A patch of small and branched hydrocarbon side chains offers a binder few polar handles, so recognition has to rely largely on shape. This is the problem posed by the NusA N-terminal domain-containing protein from the Terrabacteria group, where the site is a mostly helical, aliphatic surface bordered by acidic residues.

Target sequence: MDIDLSILRMLGREKEIKFEVLVEAIEQALLNAYLKTPGAYDQARAVVDRKTGHVVVWATEFDNDDNAIGEFEDT

Starting nanobody (VHH): QVQLQESGGGLVQAGGSLRLSCAASGRISRELISAWFRQTPGKEREFVAAIIPTAGKILYADSVKGRLTISRGNAKNTVSLQMNVLKPDDTAVYYCAALLLEPFNVGSYWGQGTQVTVSS

This is the structural model for those sequences.
Amino acid sequence: MDIDLSILRMLGREKEIKFEVLVEAIEQALLNAYLKTPGAYDQARAVVDRKTGHVVVWATEFDNDDNAIGEFEDT
Amino acid sequence: QVQLQESGGGLVQAGGSLRLSCAASGRISRELISAWFRQTPGKEREFVAAIIPTAGKILYADSVKGRLTISRGNAKNTVSLQMNVLKPDDTAVYYCAALLLEPFNVGSYWGQGTQVTVSS
Repeated sequence: MDIDLSILRMLGREKEIKFEVLVEAIEQALLNAYLKTPGAYDQARAVVDRKTGHVVVWATEFDNDDNAIGEFEDT
Repeated sequence: QVQLQESGGGLVQAGGSLRLSCAASGRISRELISAWFRQTPGKEREFVAAIIPTAGKILYADSVKGRLTISRGNAKNTVSLQMNVLKPDDTAVYYCAALLLEPFNVGSYWGQGTQVTVSS
């Protein structure tokens, strides 16, 4: 999915908050929403491409001994 | 599809007050950003106020601080702009804008606008 970041860019012109801080807040909100979905992985991060608004959620999978075996894109 | 609809605009004397509302219809999981912008003919849209819940921020343009207050409305998916001590320079079309988390999308939306006219 791609987010239209134009609102964030308009807000980022204000001296009180930077565009990067706005994007990071959105990434955290998306991660929180992801973690509430059925089947969500506990170790995950949401990334928003600053140019395109493209969203990726990266999840880490663990084996039975809590060892990380990889990071993959989850939808 | 989500739609935003502004209401509460009108004509008011300088020094007066208005309360604008923005109602979002459709399926919304979470509001990521809610904002008000305004525009006079021939100019770019100007930031007025925003709520950004995950940053824990409420922001105001310098020209409106202390006079305008953005808040969540009483109805679900409603944002309000309380406008006090209005000045002729506040005359504009006011637009609500939102970045919304939907079940399978993040959508950016603008309302159609509501006219606010402040007479001398």

All structures and binding outcomes described here come from computation, and none from measurement. Residues are numbered sequentially along each chain, without an antibody numbering scheme. Each mutant is compared with its parent, the best design up to that point, and all edits are in the binder.

The first mutant carries T54V in CDR2, and the predicted consequence is enhanced binding. Thr54 hydrogen-bonds to the backbone of target Ala25 and lies against target Ala25 and Ala29. Valine, similar in shape but without the hydroxyl, keeps only the nonpolar contact with Ala25. The hydrogen bond thus seems dispensable, perhaps because it does not repay the cost of desolvating a hydroxyl. T54V is carried forward.

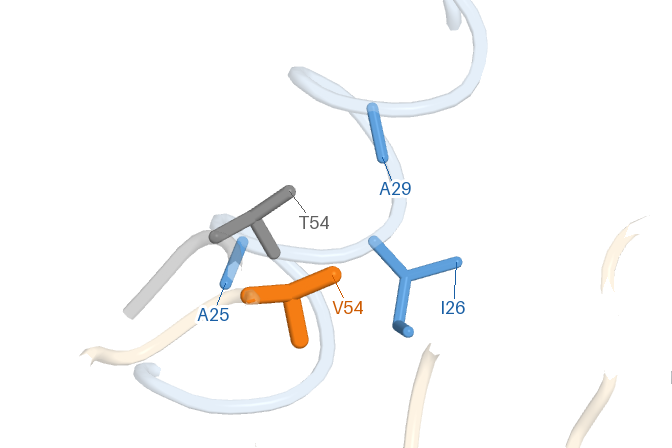
T54V beside target Ala25, Ile26 and Ala29, with the old side chain gray, the new one orange and target residues blue. Throughout, dashed lines are the polar contacts of just the one model drawn; some don't hold up in repeat predictions, and the text doesn't count them.

Evaluated computationally, N105R in CDR3 looks like a downgrade. Asn105 grazes target Met1, whereas arginine finds no lasting partner. Nearby, binder Val106 exchanges target Met1 for Leu30, and binder Leu32 and Ala97 lose contacts, which suggests a shifted fit. The parent stays.

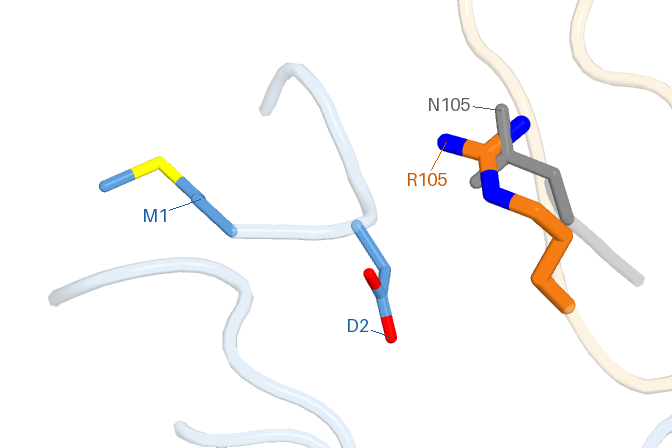
N105R near target Met1 and Asp2.

In effect, V54A leaves predicted binding as it was. Alanine still meets target Ala25, so a small nonpolar group appears sufficient here. Val54 is retained.

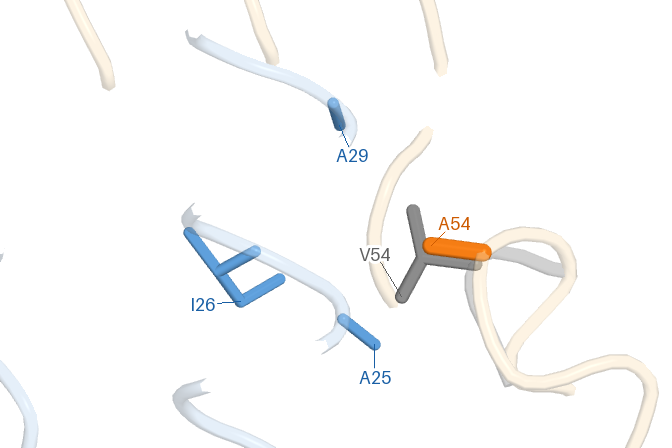
V54A near target Ala25, Ile26 and Ala29.

Taken together, R30N and L32M in CDR1 and A50P in CDR2 appear to disfavor modelled binding strongly. In the parent, Leu32 rests on target Ile26, while Arg30 and Ala50 skim target Ala29 and Leu11, respectively. The mutant cannot be placed reliably on the target, so its contacts are unknown. Proline may distort the strand leading into CDR2, but no edit is isolated, and all are dropped.

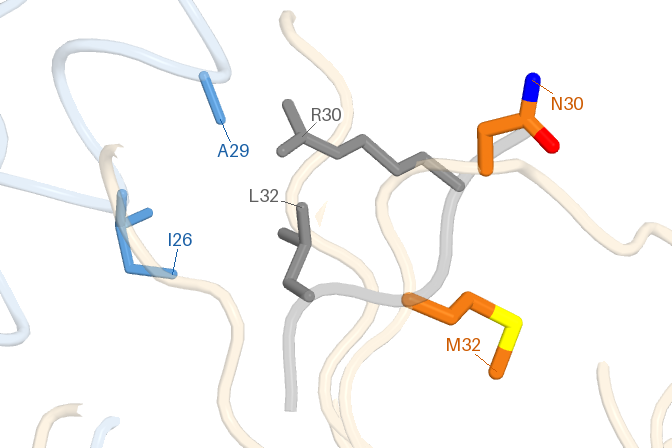
L32M and R30N near target Ile26 and Ala29, with the mutant laid onto the parent's pose.

After R30E, the binder is predicted to hold the target about as tightly as the parent does. Arg30 only brushes target Ala29, and glutamate makes no persistent contact. Tolerance of a charge reversal suggests that this position contributes little. The edit is not kept.

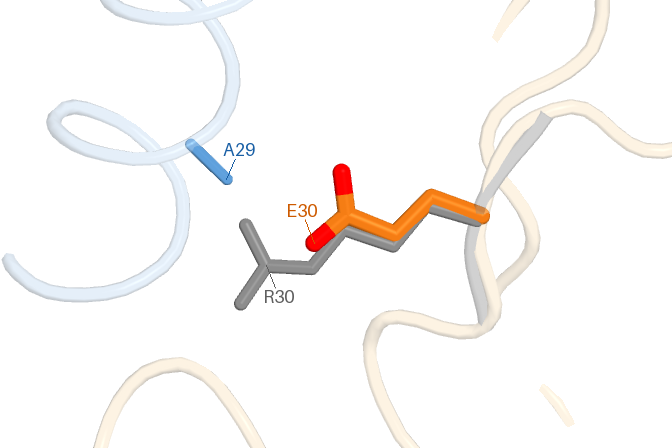
R30E near target Ala29.

The CDR2 pair V54F and A55S brings a large predicted impairment. Phe54 reaches target Ile26 as well as Ala25, while Ser55 gives up alanine's faint contacts with target Ile17 and Ala25. Binder Ile33 also loses target Leu8. The ring may be too bulky against the helix, or the serine too polar for its surroundings. Both are discarded.

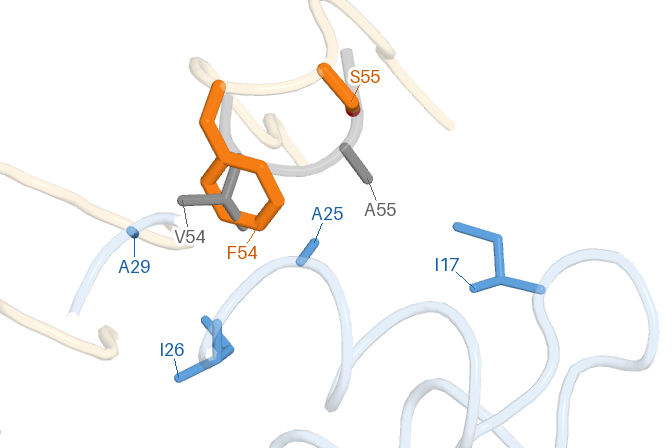
V54F and A55S among target Ile17, Ala25, Ile26 and Ala29.

In the model, A97Y with S108H, at the two ends of CDR3, looks like a step down. Tyr97 meets target Ile7 as alanine does, and His108 adds a backbone hydrogen bond to serine's contact with target Asp4. However, binder Trp110 loses target Met10 and binder Leu32 loses target Ile26. The larger side chains may displace neighbors, and the parent stands.

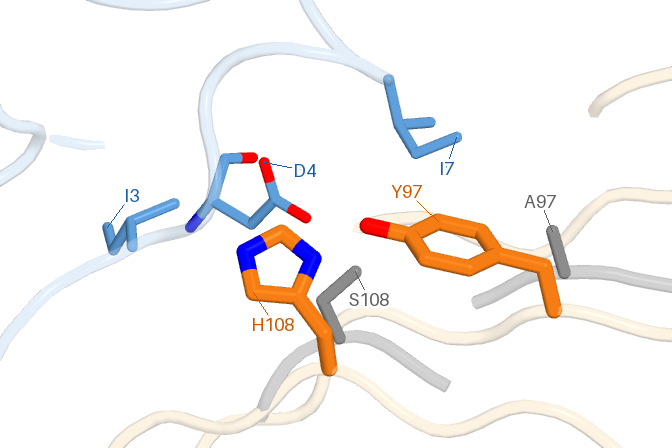
S108H and A97Y near target Ile3, Asp4 and Ile7.

The net effect of L32M, I52V and L99I, one in each CDR, is to leave expected binding unchanged. Met32 preserves the contact with target Ile26, but the shorter Val52 scarcely reaches target Leu22, which Ile52 covers. Ile99 keeps target Ile3 and trades Ile26 for Ile7 and Leu8. Gains and losses may cancel, and the set is not adopted.

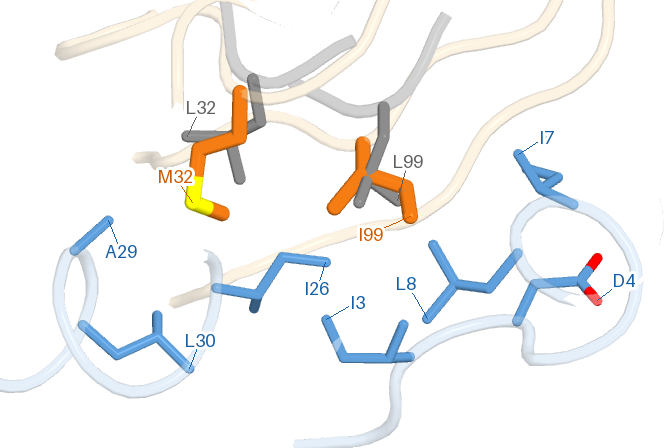
L99I and L32M near target Ile3, Ile7, Leu8, Ile26 and Leu30.

On its own, I52V appears to disfavor binding in the prediction. Removing one methylene replaces firm contact with target Leu22 by glancing contacts with Leu11 and Leu22. Isoleucine's reach seems to matter, which hints that the accompanying edits compensate in the previous mutant. Ile52 stays.

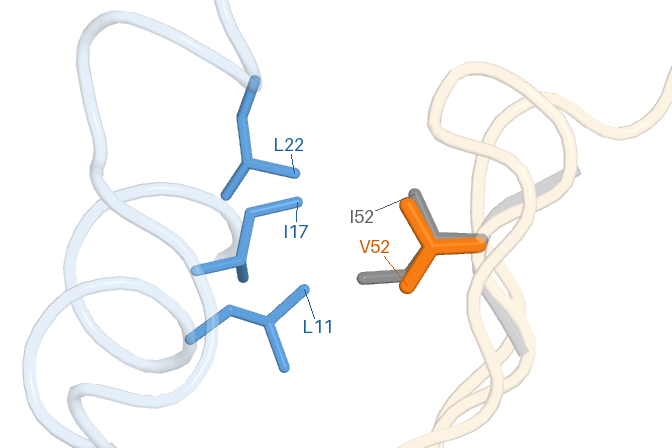
I52V near target Leu11, Ile17 and Leu22.

After I33V in CDR1 and A55P and L59I in CDR2, the modelled grip is far looser than the parent's. Ile33 sits against target Leu8 and Leu11, which valine only skims. Pro55 loses alanine's light contacts, and binder Val54 leaves target Ala25, while Ile59 meets target Glu16 and Ile17 as leucine does. Poorer filling or an altered loop could be responsible. None is kept.

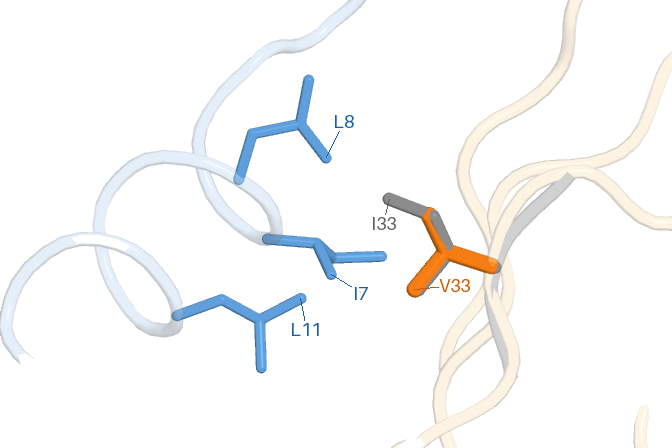
I33V near target Ile7, Leu8 and Leu11.

With Y109H at the end of CDR3, predicted binding is impaired. Tyr109 has only a marginal contact with target Ile7, and histidine has none that lasts. So small a change at the interface does not explain the result. Tyr109 remains.

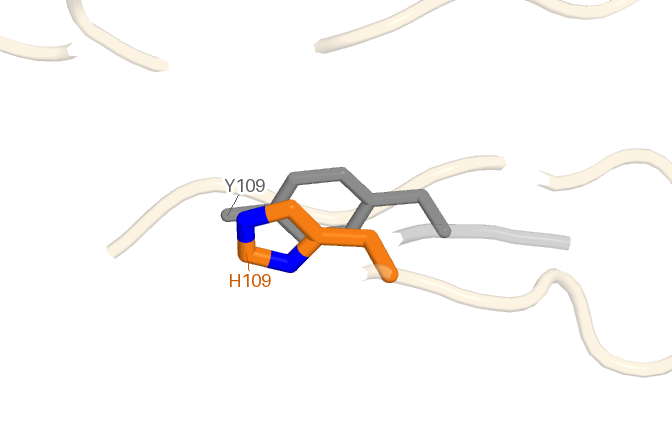
Y109H, with no target residue close enough to be drawn.

By computation, A55L in CDR2 with L99I and F104V in CDR3 looks like an upgrade. Where Ala55 merely brushes the surface, leucine settles against target Ile17, Val21 and Ala25. Ile99 keeps target Ile26 and exchanges Ile3 for Ile7 and Leu8. Val104 meets target Thr37, whereas Phe104 grazes target Met1. Fuller coverage of the aliphatic face is a plausible cause, although no single edit can be credited. All three pass into the new parent.

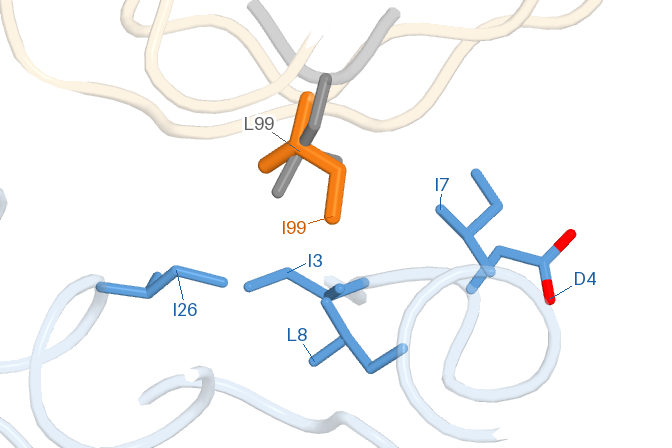
L99I among target Ile3, Ile7, Leu8 and Ile26.

What A50F and L59Y in CDR2 do, together with N105R, is sharply reduce predicted binding. Phe50 engages target Leu11 and Ile17, where alanine hardly reaches Leu11. Tyr59 keeps target Ile17 but loses Glu16, and Arg105 touches target Met1, as asparagine does in this parent. Binder Ile33, Val54 and Leu55 all lose contacts, suggesting that the rings crowd out their neighbors. The parent is unchanged.

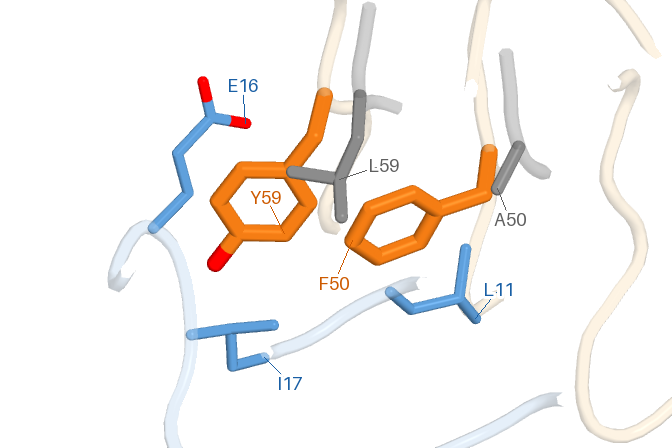
L59Y and A50F near target Leu11, Glu16 and Ile17.

Taken as a pair, P103G and N105R in CDR3 appear to favor modelled binding. Glycine skims target Ala33 as proline does, arginine has less contact with target Met1 than asparagine, and binder Val104 leaves target Thr37. These contacts do not account for the gain. Since N105R alone is unfavorable in an earlier parent, its effect may depend on context, possibly the loop freedom that glycine allows. Both are carried forward.

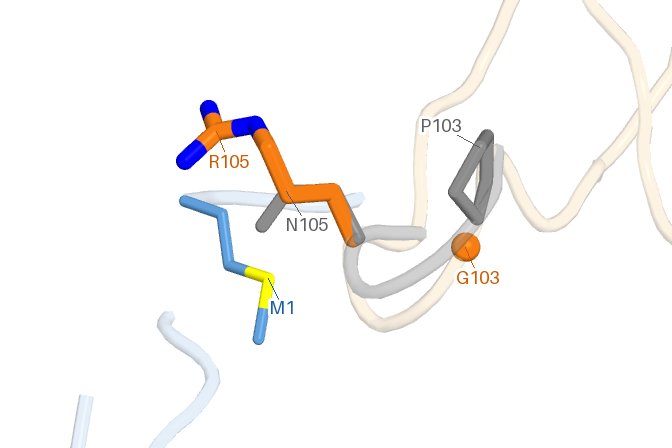
N105R and P103G, shown with target Met1.

After I52Q, the binder is expected to hold on more loosely than the parent. Glutamine only glances off target Ile17 and Leu22, and although binder Leu55 picks up Leu22, the loss is not made good. As with valine, the likely fault is poorer cover of Leu22, here compounded by a polar amide in nonpolar surroundings. Ile52 is retained.

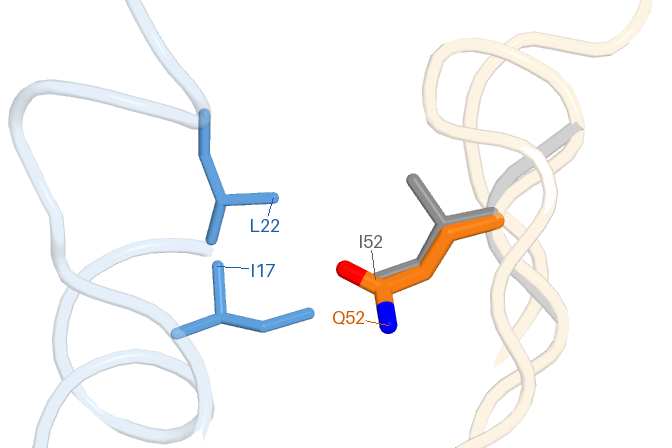
I52Q near target Ile17 and Leu22.

When L32D in CDR1 joins I99E and L101K in CDR3, a severe predicted impairment follows. Asp32 abandons target Ile26 and Ala29, Lys101 abandons target Ala29 and Leu30, and Glu99 keeps target Leu8 but loses Ile7 and Ile26. Charges are costly to bury against hydrocarbon, which probably outweighs a new salt bridge between binder Glu44 and target Arg13. The set is dropped.

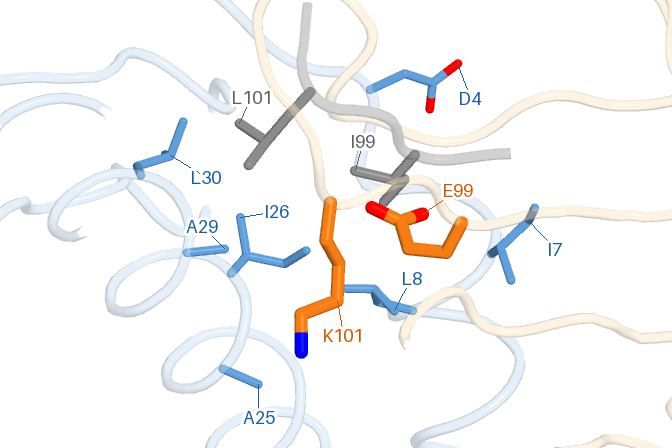
I99E and L101K near target Ile7, Leu8, Ile26, Ala29 and Leu30.

In the calculation, L32F with V104T looks like an even trade. Phe32 adds target Leu30 to leucine's contacts with Ile26 and Ala29, but binder Ile99 loses Ile26 and binder Leu101 loses Ala29. Thr104 gives up valine's contact with target Ala33 and only brushes Thr37. The ring seems to take over surface that its neighbors already cover, and neither edit is kept.

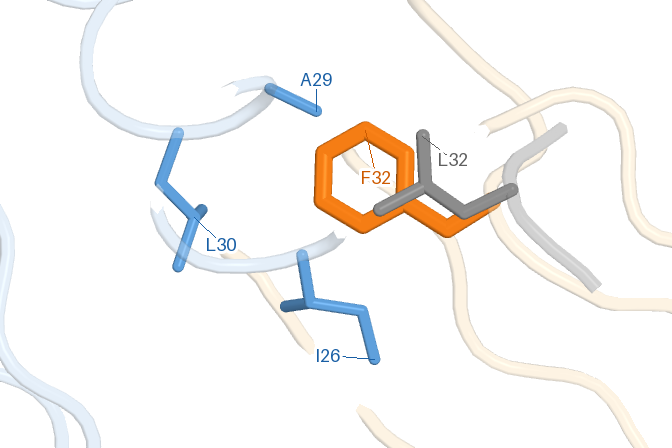
L32F beside target Ile26, Ala29 and Leu30.

Overall, L59K in CDR2 and V106H in CDR3 leave predicted binding where it was. Lys59 keeps leucine's contacts and forms a salt bridge with target Glu16, but binder Lys65 loses its own bridge to that residue. His106 retains valine's contacts with target Ile3 and Val55, adds Met1, Asp2 and Leu30, and hydrogen-bonds to the Met1 backbone. Binder Leu32 and Ile99 meanwhile leave target Ile26, which may offset these gains. The parent stays.

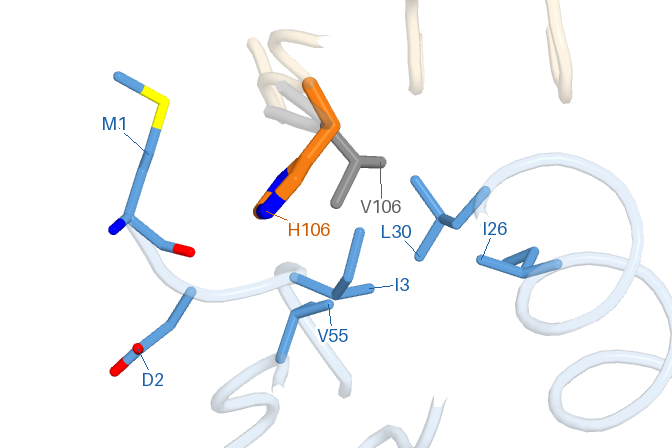
V106H among target Met1, Asp2, Ile3, Leu30 and Val55.

By itself, E31L in CDR1 appears to favor predicted binding. Neither glutamate nor leucine contacts the target consistently, and binder Ile33 loses target Leu11, so the contacts offer no explanation. Removing a negative charge may ease approach to an acidic target, but this is conjecture. E31L is kept.

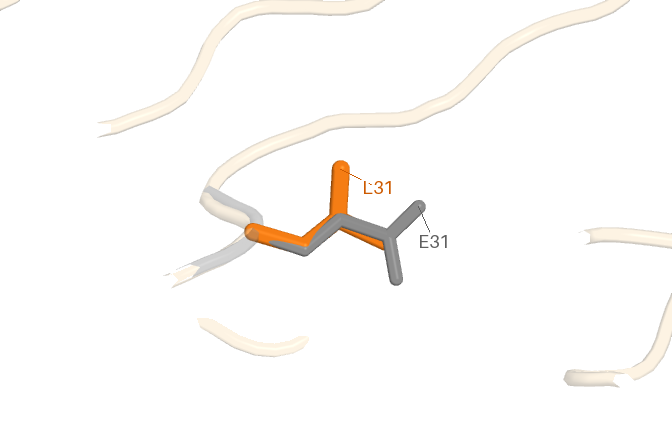
E31L, with no target residue near enough to be drawn.

The best design overall carries E31L, T54V, A55L, L99I, P103G, F104V and N105R. It is predicted to bind far better than the starting nanobody, with a confidently modelled interface.

Final sequence: QVQLQESGGGLVQAGGSLRLSCAASGRISRLLISAWFRQTPGKEREFVAAIIPVLGKILYADSVKGRLTISRGNAKNTVSLQMNVLKPDDTAVYYCAAILLEGVRVGSYWGQGTQVTVSS

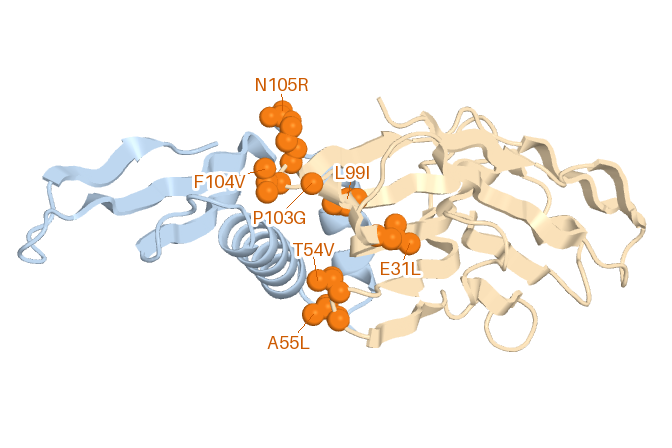
The final complex, with the target pale blue, the binder pale orange and side chains that differ from the start as orange spheres.

The predictions favor a closely fitted, mainly aliphatic binding surface. Binder Leu32, Ile99 and Leu101 cover target Ile7, Leu8, Ile26, Ala29 and Leu30, and are best left nonpolar. In CDR2, the preference is for isoleucine at 52 near target Leu22, a small nonpolar residue at 54 against target Ala25, and leucine at 55 across target Ile17, Val21 and Ala25, though Leu55 is tested only alongside other edits. Framework Phe37, Phe47 and Trp110, never varied, cover target Ile7, Met10 and Leu11, and binder Val106 meets target Ile3 and Val55. Polar contacts lie at the rim, where binder Lys65 pairs with target Glu16 and binder Ser108 and Trp110 hydrogen-bond to target Asp4.

The predictions disfavor a shorter or polar residue at binder position 52, and histidine at 109. They also disfavor combinations that put charges on the nonpolar face, prolines at 50 or 55, or aromatic rings at 50, 54 or 97. Added contacts seem to help little when they cost a neighboring residue its own.